Student: The target is pyridoxamine 5-phosphate oxidase from Actinomycetes.

Target sequence: MALTLQERQEFLAQPHIGALAVAVGSDRAPLNVPIWYQYSPGGELWVTTGAESRKVRALEGAGRFSLMVQTVEPRVRYVTAEGAVLRIEPATEAMLHEMAARYLPADKVEPYLKFAESLGPQVAVFMRPEQWLSADMGAA

Starting nanobody: EVQLVESGGGLVQAGESLRLSCAASGSTANLLKDGWYRQPPGKQREGVAAIGVTGYKEYAESVKGRFAISKANAKNTVYLQMNSLRPEDTAVYYCKVRKRATDYWGQGTQVTVSS

Predicted structure:
């Protein structure tokens, strides 16, 4: 059964692990990797990643990506959001903190941010969902 | 809407240099990737050089070490410095920019390298 727009947005707003998919050229399968993301219903979705990463190269080239999230408990459910890359900007410390706080327990956030400093410059990549796929396949 | 105007093409002798410019106007915020392509006589259009929003540069193997791409963000202008030109570099050169999932192309500028 497909989800309503409100249900899709509410599900995506929860901190599930996203599966990022982005085209990387002809004759190659899309880049498909796990990623943290932030989203509020009706708003923009954004991810952070290394400025020199394969992810950013693919996003620059394709100008569009999809992100899928799923659960298996209490229900088997997924939502995919797809849209154009709106912009790529340097990630601020506040954005990196917000992202870490969304996914990590409070006592793990500062150690993670300290570690992440060693990974080099980060960027934020923004998208507004244009196309959706979703299903609720029932109780697990 | 993005409009692109190329300039700097012309006729030169082998071994000489040219600098191509591509000025972007219109809705130029948040461009993701800019590039140069070329179409040699009787051949398909091919990529020459590209520069991403993060400053990362890519080059075709045939031009590495001879061509250099750069961008002046304040002028919304991308450049291709072409050194040590060879007759096989003769082509119409096109500027392209990516905004969101849309490509915008210039009209092209002719570069002719005589032996």
């Amino acid at each position: 059964m497909a989800l309503t727009l409100q249900e899709r947005q509410e599900f995506l707003a929860q901190p599930h692990i996203g599966a990022l998919a982005v085209a990387v050229g002809s004759d190659r399968a899309p880049l498909n990797v796990p990623i943290w993301y932030q989203y509020s219903p009706g708003g923009e979705l954004w991810v952070t990643t290394g400025a020199e990463s394969r992810k950013v190269r693919a996003l620059e080239g394709a100008g569009r990506f999809s992100l899928m999230v799923q659960t298996v408990e209490p229900r088997v459910r997924y939502v995919t959001a797809e849209g154009a890359v709106l912009r790529i900007e340097p990630a601020t410390e506040a954005m990196l903190h917000e992202m870490a706080a969304r996914y990590l327990p409070a006592d793990k956030v500062e150690p993670y941010l300290k570690f992440a400093e060693s990974l080099g410059p980060q960027v934020a990549v923004f998208m507004r969902p244009e196309q959706w796929l979703s299903a609720d396949m029932g109780a697990a | 809407e993005v409009q692109l105007v190329e300039s700097g093409g012309g006729l030169v002798q082998a071994g000489e240099s040219l600098r191509l410019s591509c000025a972007a106007s219109g809705s130029t915020a948040n461009l993701l990737k800019d590039g140069w392509y070329r179409q040699p006589p009787g051949k398909q259009r091919e990529g020459v050089a590209a520069i991403g929003v993060t400053g990362y540069k890519e080059y075709a193997e045939s031009v590495k070490g001879r061509f250099a791409i750069s961008k002046a963000n304040a002028k919304n202008t991308v450049y291709l410095q072409m050194n040590s030109l060879r007759p096989e570099d003769t082509a119409v050169y096109y500027c392209k920019v990516r905004k969101r999932a849309t490509d915008y192309w210039g009209q092209g500028t002719q570069v002719t390298v005589s032996s």

Tutor: All structures and outcomes here are computed, with no experimental confirmation.

Student: Numbering sequentially, the binder's Arg100 in CDR3 rests against the target's Ala84. How does R100G alter the interaction?

Tutor: It is predicted to be enhanced, so this becomes the working design. Gly100 only grazes the target's Ala62, Gly63, Ala84 and Val85. Shedding a long side chain may let the loop settle closer.

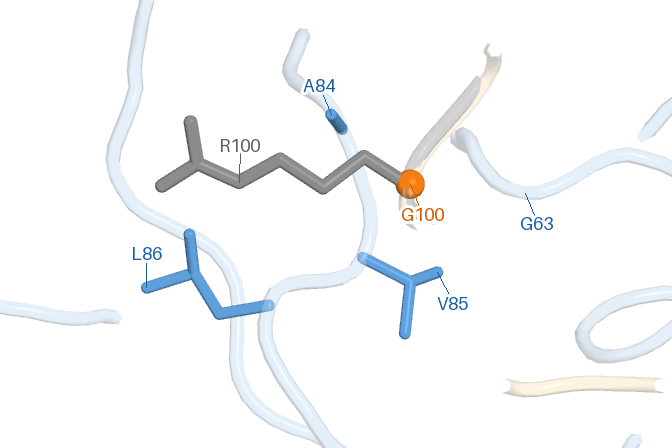
R100G beside the target's Gly63, Ala84 and Val85, with old side chains gray, new ones orange and target residues blue. Only one of the repeated predictions is pictured each time, with dashes for its possible hydrogen bonds; the discussion ignores those that don't recur across predictions.

Student: The binder's Asn30 in CDR1 leans on the target's Arg87. Would N30D make a stronger or weaker candidate?

Tutor: Neither; it is modelled as equivalent, so Asn30 stays. Aspartate still meets Arg87, but repulsion from the target's nearby Glu89 may cancel any attraction.

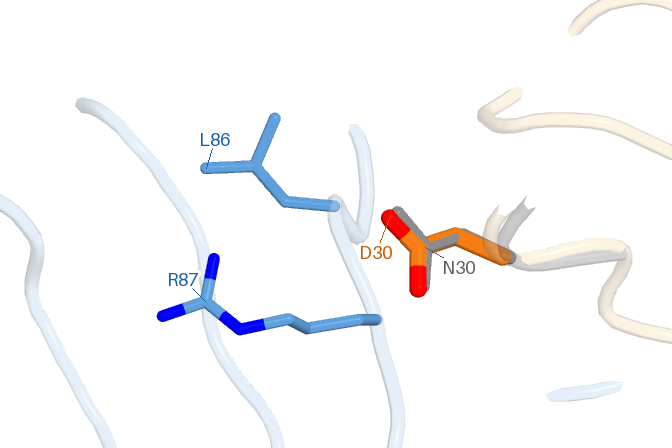
N30D near the target's Leu86 and Arg87.

Student: The binder's Lys33 in CDR1 touches the target's Glu60. In CDR2, Gly52 grazes that glutamate, while Thr54 hydrogen-bonds to it and the target's Arg57. Is K33L+G52S+T54S likely to be harmful?

Tutor: Yes, it is predicted to be very harmful, and no reliable complex emerges. Losing a positive charge beside Glu60 could matter, but all three substitutions disturb that area.

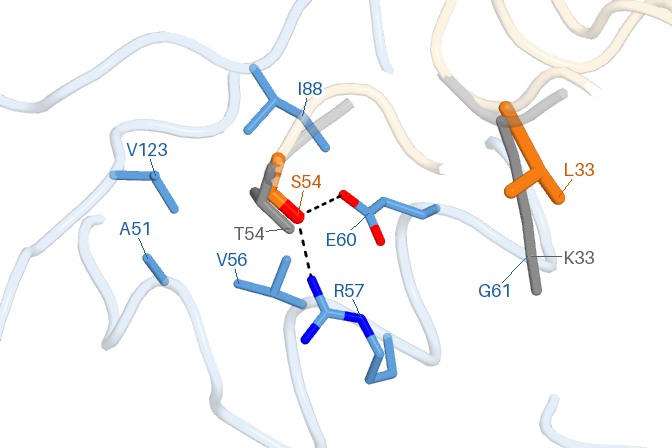
K33L and T54S around the target's Arg57 and Glu60.

Student: The binder's Leu32 sits against the target's Val85 and Ile88. Its Val53 touches Ile88 and Glu60, with a backbone hydrogen bond to the latter. Where does L32F+V53G land relative to the working design?

Tutor: Far below it in the predictions, with no dependable placement. Enlarging one hydrophobic side chain and removing its neighbour may spoil the fit around Ile88.

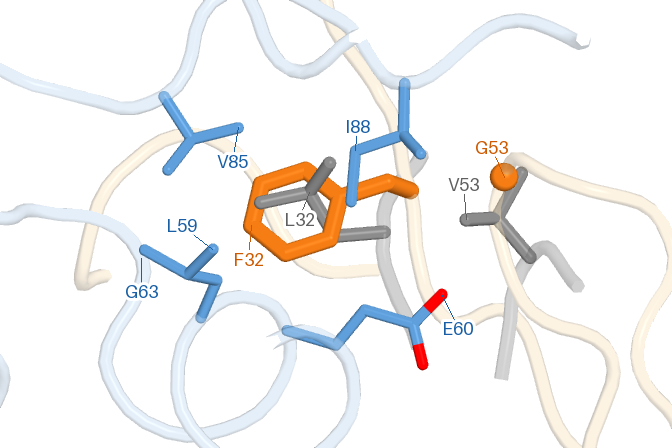
L32F+V53G near the target's Glu60, Val85 and Ile88.

Student: The binder's Asn30 contacts the target's Arg87, and its Arg98 in CDR3 hydrogen-bonds to the target backbone at Gly61 and Ala62. If I introduce N30D+R98K, does binding go down?

Tutor: No, predicted binding goes up, and both are carried forward. Asp30 again lies by Arg87 and Glu89. Lys98 touches Gly61 and Ala62 but bonds only to Gly61, while the binder's Ala101 gains a backbone-to-backbone hydrogen bond with the target's Gly63. Since N30D alone is neutral, the slimmer lysine probably helps, perhaps by letting the backbones meet.

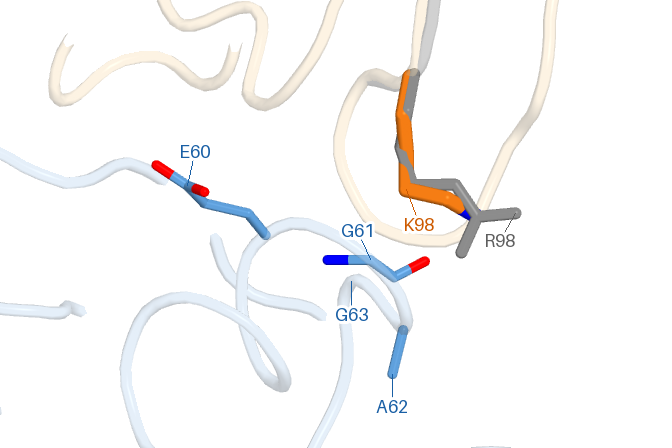
R98K beside the target's Gly61, Ala62 and Gly63.

Student: The binder's Ala29 and Lys99 make no lasting target contact, and its Asp30 touches the target's Arg87. Is A29S+D30N+K99R an improvement?

Tutor: No, it is a predicted step backward. Asn30 keeps Arg87, while Ser29 and Arg99 stay clear of the target. The contacts don't explain the decline.

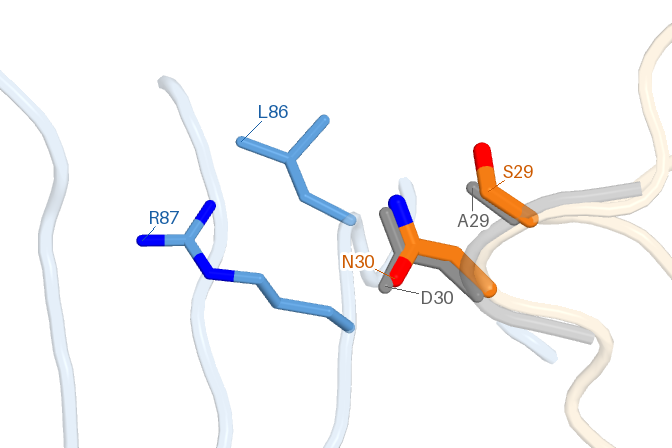
A29S and D30N near the target's Leu86 and Arg87.

Student: How does L32H alter the interaction, given that the binder's Leu32 lies on the target's Val85 and Ile88?

Tutor: It is greatly diminished in the model. His32 keeps Ile88 but trades Val85 for the target's Glu60. The binder's Val53 stops nestling against Glu60, and its Thr54 loses a backbone hydrogen bond there. A polar ring seems ill suited to this hydrophobic patch.

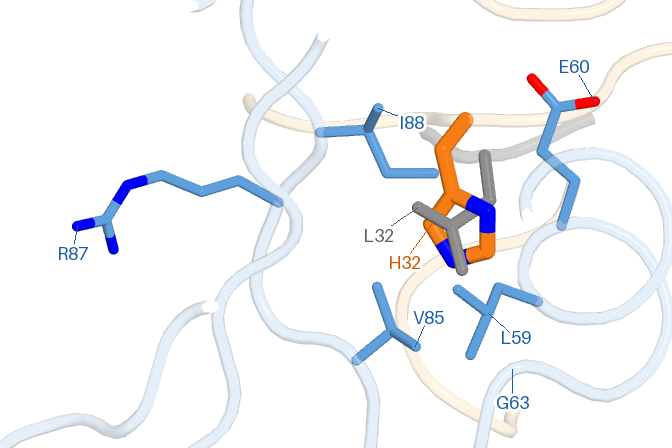
L32H among the target's Glu60, Val85 and Ile88.

Student: The binder's Gly52 just brushes the target's Glu60. Would G52H be stronger or weaker?

Tutor: Weaker, the prediction suggests. His52 presses against Glu60 and hydrogen-bonds to it, but the binder's Val53 loses its backbone bond to that residue. The added bulk probably displaces a better arrangement.

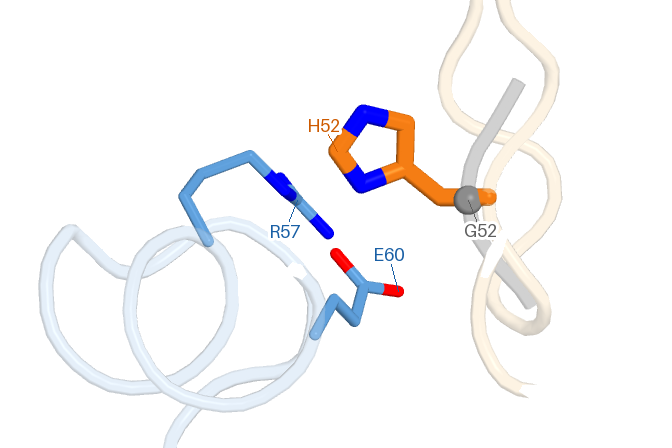
G52H beside the target's Arg57 and Glu60.

Student: The binder's Tyr56 in CDR2 rests on the target's Arg57, which its Glu58 grazes. Its Ala101 bonds to the target's Gly63 and touches Arg64. Is Y56L+E58G+A101Q likely to be harmful?

Tutor: Yes, a large loss is expected. Leu56 meets the target's Glu52 and Arg57, Gly58 has no lasting contact, and Gln101 hydrogen-bonds to Arg64. However, the Gly63 bond disappears, as does a bond from the binder's Thr54 to the target's Glu60. Those losses may outweigh the gains, though no one substitution can be blamed.

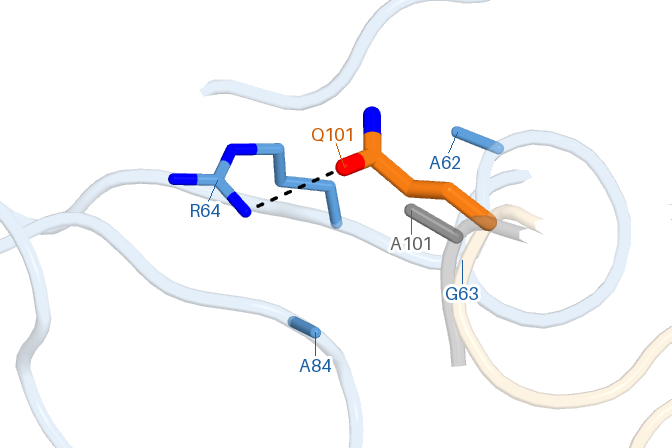
A101Q near the target's Gly63 and Arg64.

Student: The binder's Asp30 contacts the target's Arg87, while its Lys33 and, faintly, Gly52 meet the target's Glu60. Where does D30N+K33Y+G52I land?

Tutor: Far below the working design, as modelled, without a trustworthy complex. Two bulky side chains may crowd Glu60, which also loses its neighbouring positive charge.

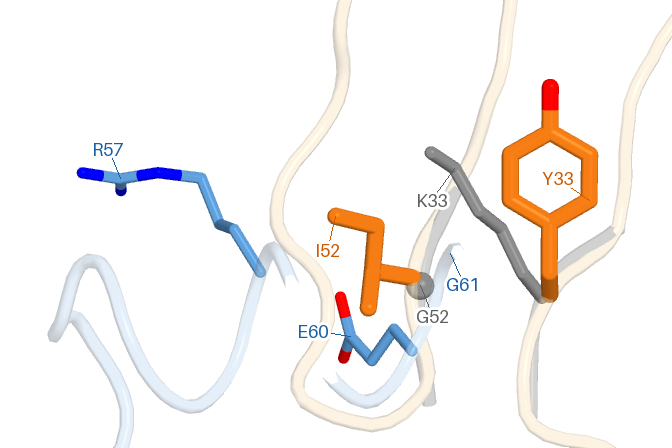
K33Y and G52I, laid onto the earlier design's pose, near the target's Arg57 and Glu60.

Student: The binder's Asp30, Tyr56 and Ala101 touch the target's Arg87, Arg57 and Arg64 respectively, and Ala101 also bonds to Gly63. With D30N+Y56H+A101S, does binding drop?

Tutor: No, it is predicted to rise, and all three enter the working design. Asn30 keeps Arg87 without a like charge near the target's Glu89. His56 still offers Arg57 a flat ring, and Ser101 keeps the Gly63 bond while releasing Arg64. The contacts don't reveal which substitution helps.

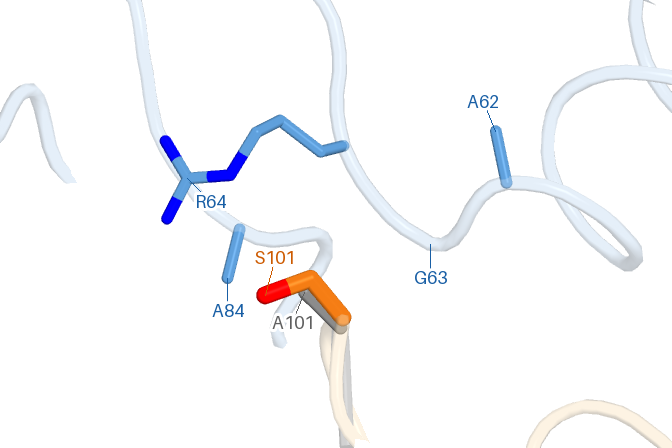
A101S beside the target's Gly63 and Arg64.

Student: The binder's Lys33 touches the target's Glu60, its Gly100 skims the target around Gly63 and Ala84, and its Ser101 bonds to Gly63. Is K33Y+G100F+S101E an improvement?

Tutor: No, it is a large computed step backward, with no credible placement. Larger side chains may hold CDR3 away from the target, although losing Lys33 could also be responsible.

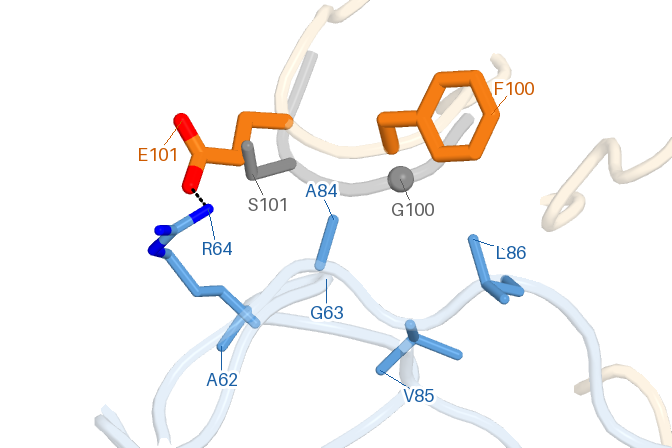
G100F and S101E near the target's Gly63, Arg64 and Ala84.

Student: Back at the binder's Leu32, against the target's Val85 and Ile88, how does L32P alter the interaction?

Tutor: The predicted interaction is sharply diminished, and the binder's position becomes uncertain. Proline probably lacks leucine's reach and may distort CDR1.

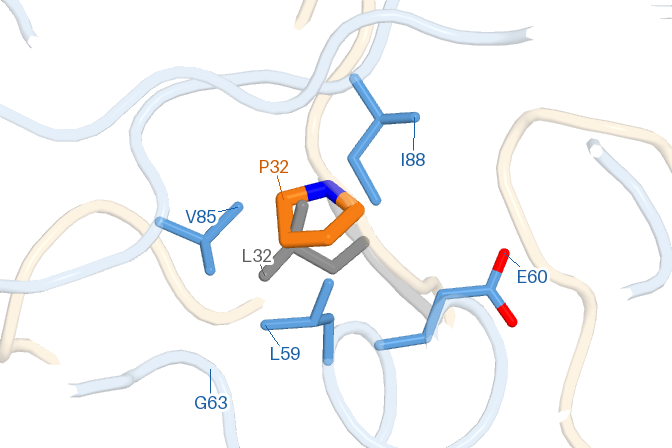
L32P near the target's Val85 and Ile88.

Student: The binder's Asn30 and His56 lean on the target's Arg87 and Arg57, and its Lys98 bonds to the target's Gly61. Would N30P+H56D+K98Y be stronger or weaker?

Tutor: Much weaker, it seems, with no convincing complex predicted. Proline constrains the backbone, aspartate removes the ring, and tyrosine may fit poorly by Gly61. Any of these could contribute.

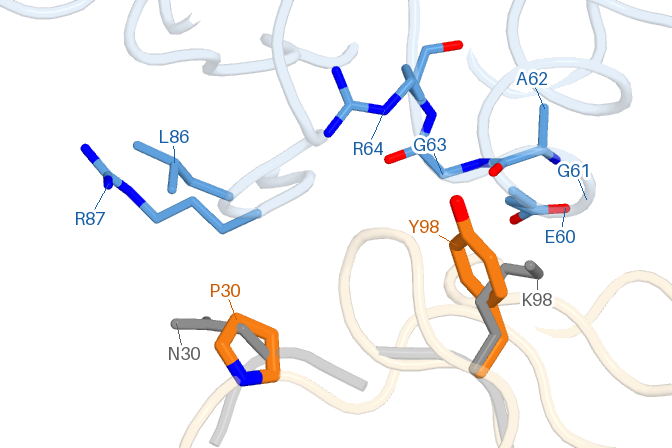
N30P and K98Y, laid onto the earlier design's pose, near the target's Gly61, Ala62 and Arg87.

Student: The binder's Gly52 grazes the target's Glu60, while its Val53 bonds to Glu60 through the backbone and touches the target's Ile88. Is G52L+V53I likely to be harmful?

Tutor: Yes, severely so in the prediction. Leu52 meets the target's Arg57 and Glu60, and Ile53 keeps its packing but loses the backbone bond. The binder's Thr54 gains packing against Glu60 and its Ser101 bonds to the target's Arg64, but its Lys33 loses Glu60 and its Lys98 loses the Gly61 bond. Extra bulk probably shifts the whole interface.

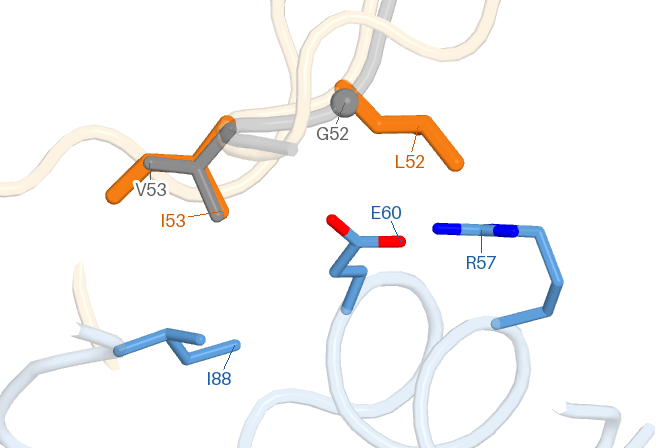
G52L+V53I around the target's Arg57, Glu60 and Ile88.

Student: Which design is best overall?

Tutor: The one carrying Y56H+R98K+R100G+A101S, with Asn30 restored. It is predicted to bind far better than the start, through a confidently modelled interface.

Final sequence: EVQLVESGGGLVQAGESLRLSCAASGSTANLLKDGWYRQPPGKQREGVAAIGVTGHKEYAESVKGRFAISKANAKNTVYLQMNSLRPEDTAVYYCKVKKGSTDYWGQGTQVTVSS

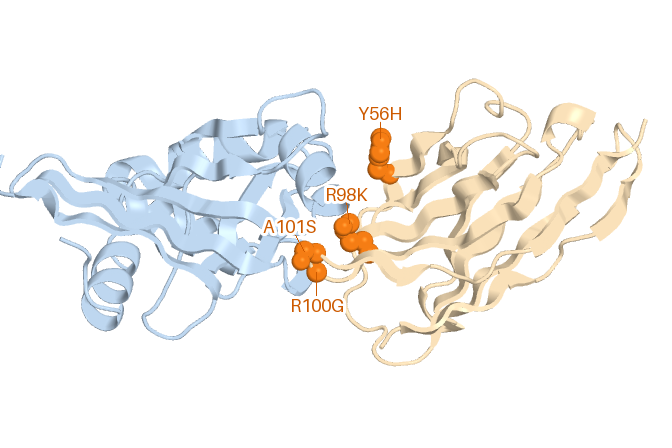
The final complex, with the target pale blue, the binder pale orange and side chains that differ from the start as orange spheres.

Student: What does this target want from a binder?

Tutor: The predictions favor leucine at binder position 32, covering the target's Val85 and Ile88. They favor surrounding the target's Glu60 with the binder's positive Lys33, compact Val53 and hydrogen-bonding Thr54, although these three are only ever changed alongside other residues. Glycine at binder position 52 appears to leave them room.

In CDR3, the favored combination is lysine at 98, glycine at 100 and a small residue at 101, bonding to the target backbone at Gly61 and Gly63. A ring at binder position 56 seems to suit the target's Arg57, and either asparagine or aspartate at 30 suits its Arg87.

Avoid histidine or proline at binder position 32, bulk at 52 or 100, and new contacts that come at the expense of backbone hydrogen bonds.